# Designing a minibinder against a Planctomycetota flavoprotein domain

The target was the DNA/pantothenate metabolism flavoprotein C-terminal domain-containing protein from Planctomycetota.

Target sequence: MASKKIHFLITAGGTREYIDPVRFISNASSGKMGYELARAALKAGHKVTLITTVKKSEIRNQKSEVKIVEVISAADMFKAVKNYFKKCDCLIMAAAVSDYTPIKISKNKIKKENENLTIKLKPTVDILKWAGKNKKLGQIVVGFALEDKNLRKNAEKKLKEKNLDMIIANSPAAIGAEKSTVYIKQKNKKWLTLPKAAKFSIAQKIIAQIK

Starting binder, 63 residues: EEISLILDKQKDGSIYISSPDGKLKGMSKSKAKKLANELKNIFGIDIKSVEKKDGIIIIKNKS

In silico complex, binder last:
């Protein structure tokens, strides 16, 4: 009951990288996993800052223990992460950040009547790698990995290369499934397999691993 | 690295994605599929399939 209150910084949803005022590059993400992690952390008595590209009513307005920061692009998300990272105990990067963003955003909707559309793109910032590099003693950085082959090897590589404390992995075959199996690797610990379960149950087990 | 993409809608509704700088040639099929899914919102389409052939990503529309 009197256990330490942890401040979780959680990202959710897919970033939107606009090419003009109307159209954008995006990963399809409902934001559900990030929101379930936020709900699980709040239910466990923790403080949450949720940086999200999607708004969901699952998080009720319940006082100062939750702050919701709405963002759009990977750059906006990075700015928000930088703003809150120093104060958080644990960052969970559950958002789907696009790999590319336009170099220039057109001020007007690009009209294309039988024309080729040409767009110039640059890589988005690697927020997770930045966080791993900039974390302080006692801060925990958690990443996600979607792996179809060599799941454990590829997830361990990401954990090491990005200086993470924990990586949560699943396979593309679980996409769209109501329940899925999730694998957790913490630095200096053995792999943990979470039995097939609903996302909220998985979120609660993930939060319970973080001290 | 920056990449330039030319997005060309075909008469049958498919989308051809090429790069004049040749950077798509070395892209894996997995990365090509991910890129196609990120770009589909520009066209407002549901993807039936994604193919990669000769440095061109081909997106087939369900409709």
């Amino acid at each position: 009951m009197a256990s330490k209150k942890i401040h979780f910084l959680i990202t959710a949803g897919g970033t939107r990288e606009y090419i003009d005022p109307v159209r954008f590059i995006s990963n399809a993400s409902s934001g559900k996993m990030g929101y379930e992690l936020a709900r699980a952390a709040l239910k466990a008595g923790h403080k949450v800052t949720l940086i999200t590209t999607v708004k969901k009513s699952e998080i009720r307005n319940q006082k100062s223990e939750v702050k919701i920061v709405e963002v759009i692009s990977a750059a906006d998300m990075f700015k928000a992460v930088k703003n809150y990272f120093k104060k958080c105990d644990c960052l969970i990067m559950a958002a789907a950040v696009s790999d590319y963003t336009p170099i220039k955003i057109s001020k007007n909707k690009i009209k294309k009547e039988n024309e080729n559309l040409t767009i110039k793109l640059k890589p988005t910032v690697d927020i997770l790698k930045w966080a791993g590099k900039n974390k302080k003693l006692g801060q925990i950085v958690v990443g996600f990995a979607l792996e179809d082959k060599n799941l454990r090897k590829n997830a361990e590589k990401k954990l090491k290369e990005k200086n993470l404390d924990m990586i949560i992995a699943n396979s593309p075959a679980a996409i769209g499934a109501e329940k899925s199996t999730v694998y957790i690797k913490q630095k200096n610990k053995k792999w943990l397999t979470l039995p097939k379960a609903a996302k909220f149950s998985i979120a609660q087990k993930i939060i319970a691993q973080i001290k | 690295e920056e990449i330039s993409l030319i997005l060309d809608k075909q008469k049958d509704g498919s989308i051809y994605i090429s790069s004049p700088d040749g950077k798509l040639k070395g892209m894996s099929k997995s990365k090509a599929k991910k890129l196609a899914n990120e770009l589909k919102n520009i066209f407002g389409i549901d993807i039936k399939s994604v193919e990669k052939k000769d440095g061109i990503i081909i997106i087939k529309n369900k409709s």

All structures and the effects of all sequence changes were inferred from computational predictions, not measured.

## Design 1: I3L+L7N+L35T+L39I

In the binder's first strand, I3 packed against target Y100 and L121, and L7 against I119. In its helix, L35 grazed target Y100 and L39 touched I25. The predicted verdict was strongly destabilizing for binding, and the starting design remained the incumbent, the best so far. No reliable pose emerged. Polar N7 may have weakened a hydrophobic contact, but no replacement was tested alone.

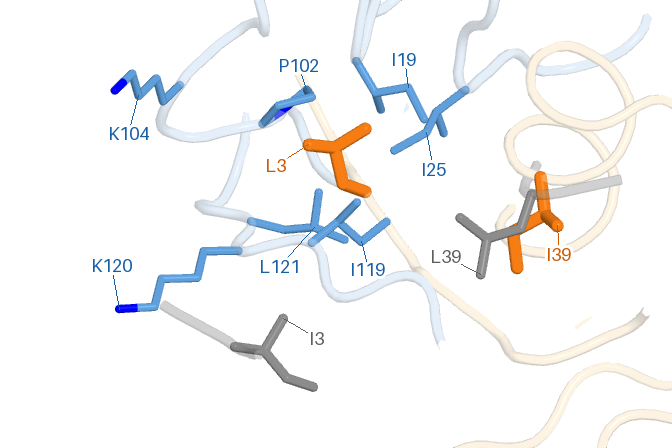
I3L+L39I overlaid on the earlier pose near target I25, I119 and L121, with old side chains gray, new ones orange and target residues blue. Dashes in these pictures mark polar contacts in a single prediction; a bond that most other predictions lack is treated as absent in the text.

## Design 2: I3Y+D8S

Besides packing, binder I3 made a backbone hydrogen bond to target L121, while D8 lay against target N116. With these replacements, binding was expected to weaken. Y3 kept the same partners and S8 hydrogen-bonded to N116, so the contacts did not explain the decline.

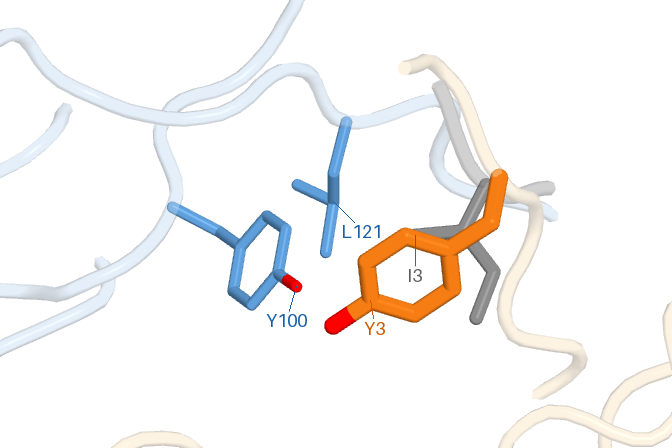
I3Y beside target Y100 and L121.

## Design 3: E38N+N41L

Binder helix residue E38 packed on target I25, S26, N27 and S98, hydrogen-bonding to N27 and the backbones of S26 and D99. Binder N41 rested on target F24. Computationally, the variant bound less favorably than the incumbent. L41 still touched F24, but N38 lost S98 and the D99 backbone bond, which may have outweighed relief from D99's nearby negative charge.

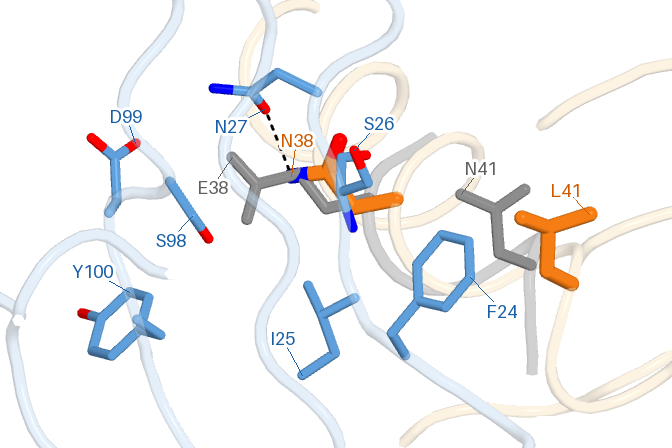
E38N+N41L beside target F24 to N27 and S98 to Y100.

## Design 4: E2A+L7K+K34E+I42V

Binder E2, L7 and I42 packed on target I103, I119 and I19, respectively, and K34 formed a salt bridge with target D99. The change was predicted to be severely destabilizing for binding. No pose could be trusted, though E34 plausibly repelled D99 and K7 probably suited a hydrophobic site poorly.

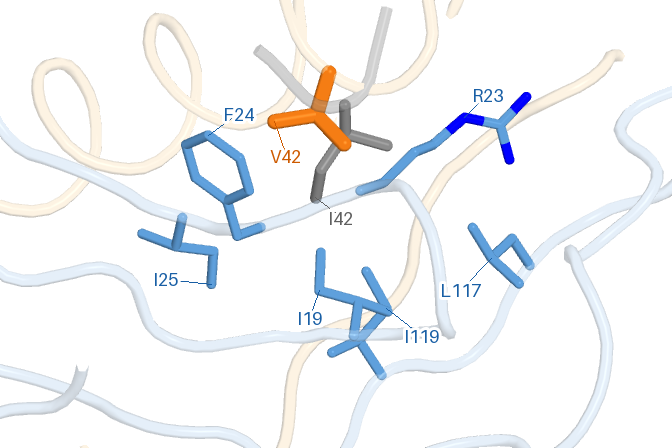
I42V with target I19, R23, F24 and I25.

## Design 5: G26S+I58K

Neither binder G26, in a loop, nor I58, in the fourth strand, had a steady target contact. Binding was expected to stay about the same, and the incumbent was retained. Both new residues also lacked steady contacts, which probably explained the tolerance.

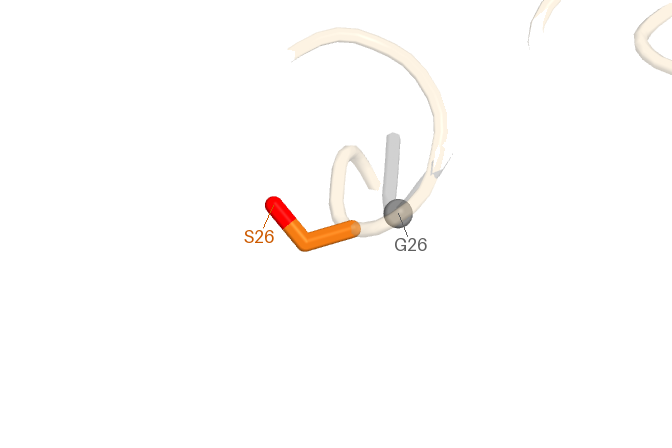
G26S, with no target residue close enough to draw.

## Design 6: I6L+K34L

Binder I6 only brushed target N116, L117 and T118, whereas K34 paired with target D99. In the model, this variant compared unfavorably with the incumbent. L6 packed on N116, but L34 made no lasting contact, suggesting that the lost salt bridge mattered more than the added packing.

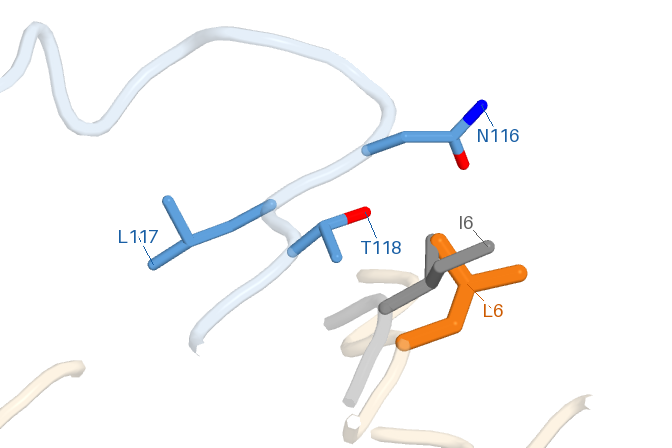
I6L beside target N116, L117 and T118.

## Design 7: I3F+K34R+N41L+I42D

Binder I3 touched target Y100 and L121, while helix residues K34, N41 and I42 met target D99, F24 and I19. The computed effect on binding was destabilizing. F3 and R34 preserved their predecessors' contacts, L41 moved to target R23, and D42 disengaged. Losing hydrophobic contact with I19 was one likely cost.

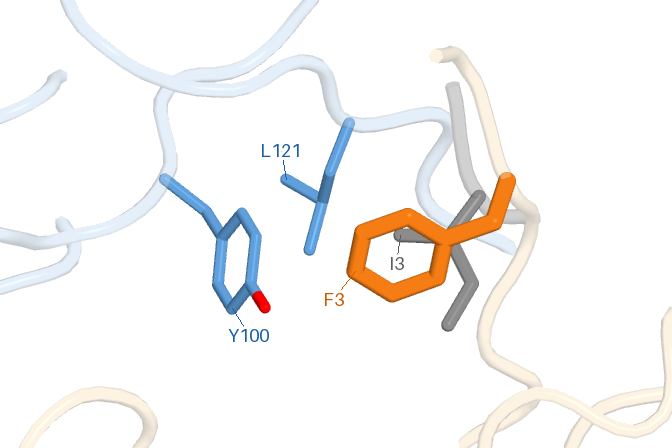
I3F beside target Y100 and L121.

## Design 8: L5Y+E38P+I42Q+F43N

Binder L5 paired with the backbone of target I119 and packed on L121. E38 bonded to target S26, N27 and D99, I42 touched I19, and F43 had no steady partner. With these replacements, binding was expected to weaken greatly. No dependable pose was found. Proline lacks an amide hydrogen and may have distorted the helix, although three other residues also changed.

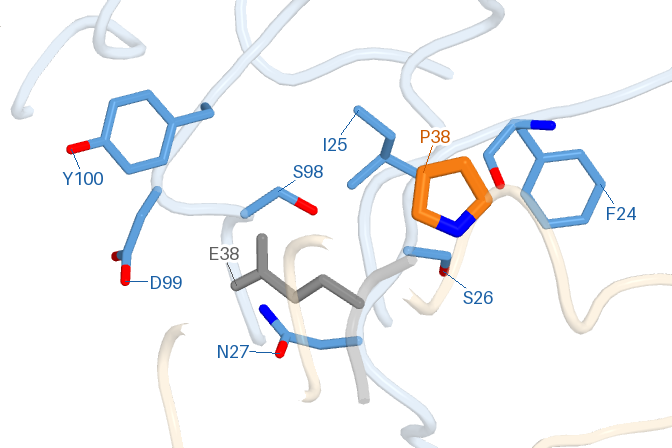
E38P overlaid on the earlier pose near target S26, N27 and D99.

## Design 9: E2W+I3W+D8S+N41M

Binder E2 lay against target I103, I3 against Y100 and L121, D8 against N116, and N41 against F24. Computationally, the variant bound less well than the incumbent. W2 added target K120 and K122, S8 hydrogen-bonded to N116, and M41 kept F24. W3 lost its packing on L121, hinting that tryptophan was too bulky there.

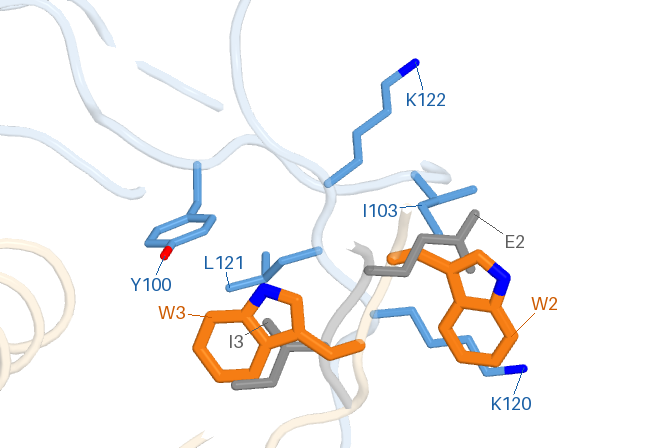
I3W+E2W with target Y100, I103, K120, L121 and K122.

## Design 10: S4T+D8M

In the binder's first strand, S4 grazed target I119 and K120, and D8 packed on N116. The predicted verdict was stabilizing for binding, and this design became the incumbent. T4 packed on K120, while M8 retained N116. Threonine's preference for strands and methionine's flexible, uncharged side chain may each have helped.

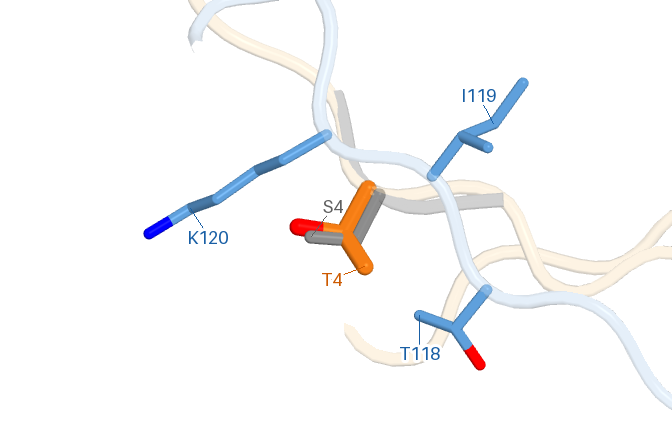
S4T beside target T118, I119 and K120.

## Design 11: E2Q+L5F+L7E+L35I

Binder L5 and L7 paired with the backbones of target I119 and L117. E2 touched target I103, and L35 lay just within reach of Y100. Binding was expected to weaken with this set, which was not kept. The pose shifted: binder I6 took over I3's contacts with target L121, F5 moved to I103 and K122, and E7 to T118 and K120. Q2 lost contact and I35 packed on Y100. Interrupting the strand's hydrophobic face with glutamate may have encouraged the slip.

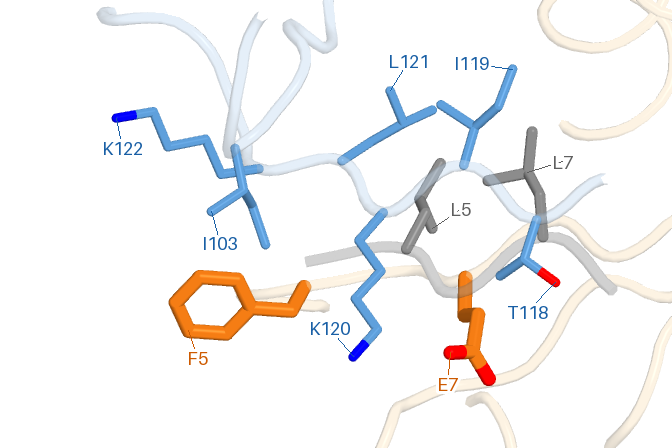
L5F+L7E near target I103 and T118 to K122, with the old binder overlaid on the new pose.

## Design 12: E2F+I3D+L5S+F43E

Binder I3 and L5 both packed on target L121, E2 touched I103, and F43 had no regular contact. The modelled binding was far less favorable than the incumbent's. No credible pose remained, plausibly because two hydrophobic strand residues had become polar together.

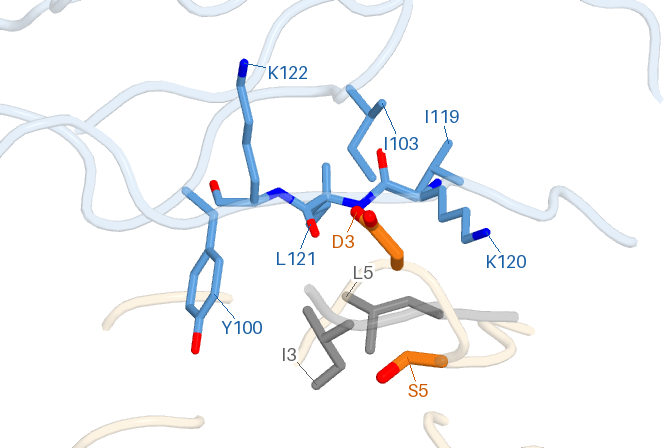
I3D+L5S overlaid on the earlier pose near target Y100, I119 and L121.

## Design 13: L7M+K9R+E38R+L39M

Binder L7 packed on target I119, K9 skimmed E115, E38 bonded to S26, N27 and D99, and L39 touched I25. The prediction was strongly destabilizing for binding, with no well-defined pose. Although R38 could in principle have complemented D99's charge, its bulk may have crowded the site.

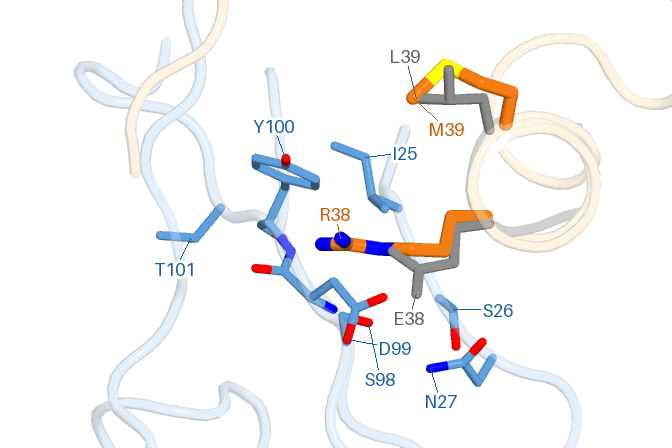
E38R+L39M overlaid on the earlier pose near target I25, S26, N27 and D99.

## Design 14: L5V+K9F+E38D+N41A

Binder L5 packed on target L121, K9 barely reached E115, E38 sat among S26, N27, S98 and D99, and N41 touched F24. Binding was expected to change little, so the incumbent stood. V5 packed on both I119 and L121, though binder L7 lost I119. F9 gained target K112 and a backbone bond to E115, and A41 kept F24. D38 lost its packing and the N27 bond but still bonded to the S26 and D99 backbones. Gains and losses may have cancelled.

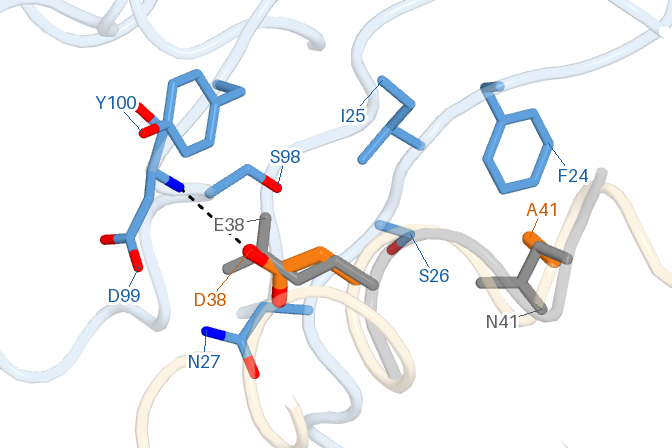
E38D+N41A beside target F24 to N27 and S98 to Y100.

## Design 15: E1S+E2D+S30K+N37F

At the binder's N-terminus, E1 brushed target Y100 and P123, and E2 packed on I103. In the helix, S30 had no steady contact and N37 grazed target S26. Computationally, the variant bound more favorably and replaced the incumbent. K30 formed a salt bridge with target E147, D2 added K122, and S1 and F37 remained marginal. Binder N41 gained a bond to the backbone of target F24, while E38 lost I25. The new charge pair was a plausible contributor but was not isolated.

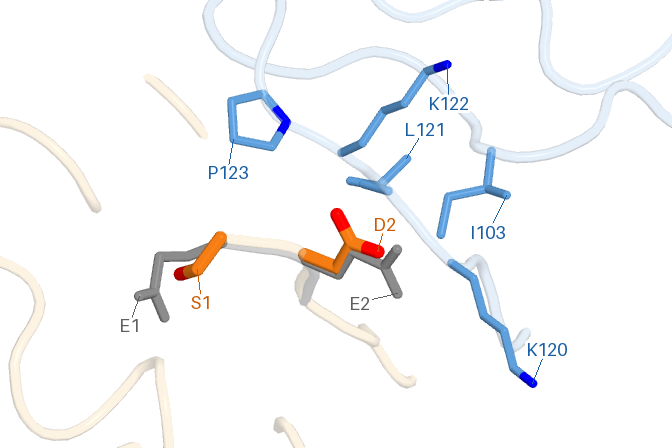
E2D+E1S with target I103, K122 and P123.

## Design 16: D2V+L5V+K9R+E38Q

Binder D2 touched target I103 and K122, L5 packed on L121, K9 now bonded to the E115 backbone, and E38 to N27 and the S26 and D99 backbones. The modelled effect on binding was destabilizing, and the set was discarded. V2 lost K122 and R9 lost the E115 bond, while V5 added I119. Q38 still bonded to D99, but no longer to its backbone. Since L5V had appeared in a neutral design, the lost contacts seemed the likelier cause.

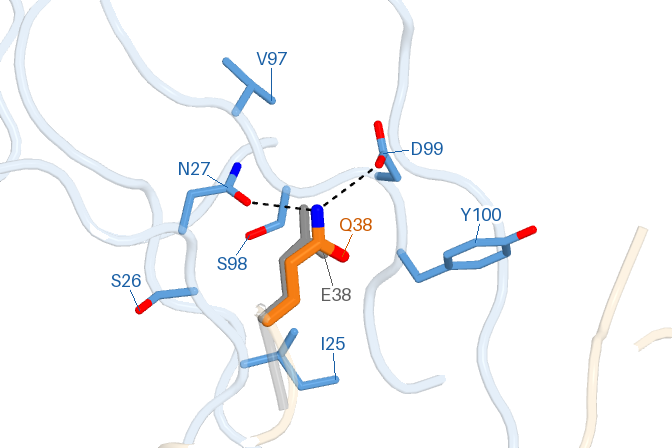
E38Q among target S26, N27, S98 and D99.

## Design 17: I3K+M8G+K9L+K34R

Binder I3 packed on target Y100 and L121, M8 touched N116, K9 bonded to E115, and K34 paired with D99. With these replacements, binding was expected to weaken sharply. The strand slid by two residues, bringing binder L5, L7 and L9 opposite target L121, I119 and L117. K3 moved to target P123 and G8 barely made contact, although R34 kept the salt bridge. A charged residue at position 3 probably disfavored the original alignment.

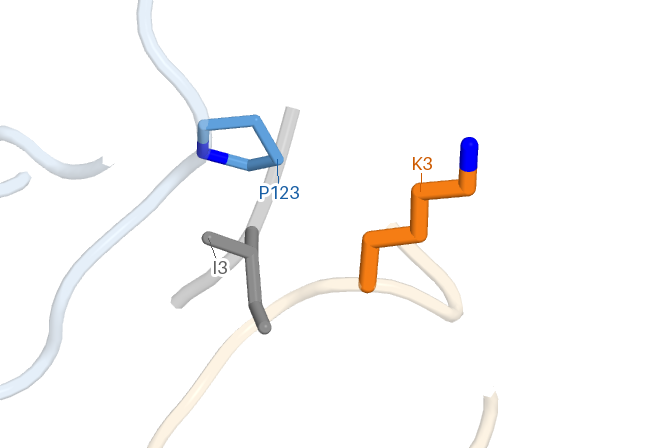
I3K near target P123, with the old binder overlaid on the new pose.

## The resulting binder

Design 15 was the best overall, carrying S4T+D8M and E1S+E2D+S30K+N37F. Its predicted binding was far better than the starting design's, and its interface was modelled with confidence.

Final sequence: SDITLILMKQKDGSIYISSPDGKLKGMSKKKAKKLAFELKNIFGIDIKSVEKKDGIIIIKNKS

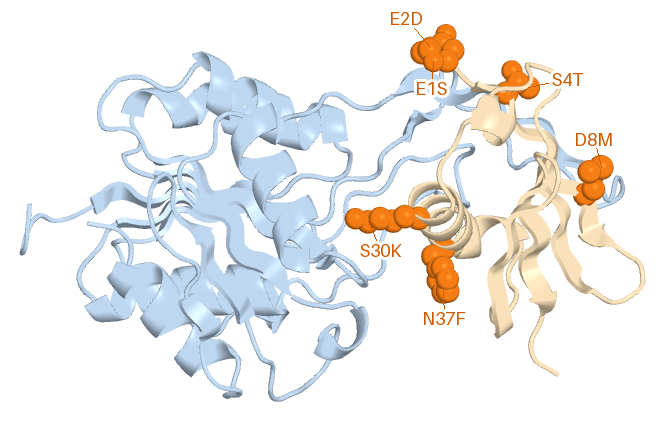
The final complex, with the target pale blue, the binder pale orange and side chains that differ from the start as orange spheres.

## What the target wanted from a binder

The predictions favored a binder strand paired with target E115 to L121, with hydrophobic I3, L5 and L7 packing on target Y100, L121 and I119. Valine appeared tolerable at position 5. Binder T4 and M8, introduced together, lay against target K120 and N116, and D2 met I103 and K122.

On the helix, the predictions favored positive charges at binder positions 30 and 34, facing target E147 and D99. Position 38 suited glutamate, or perhaps aspartate, both of which bonded to the backbones of target S26 and D99. Hydrophobic L39 and I42 covered target I25 and I19, while N41 bonded to F24.

The predictions disfavored designs with aromatic or charged residues at binder position 3, polar residues at 5, 7 or 42, no positive charge at 34, or proline or arginine at 38. Because replacements always came in groups, these preferences remained inferences about individual positions.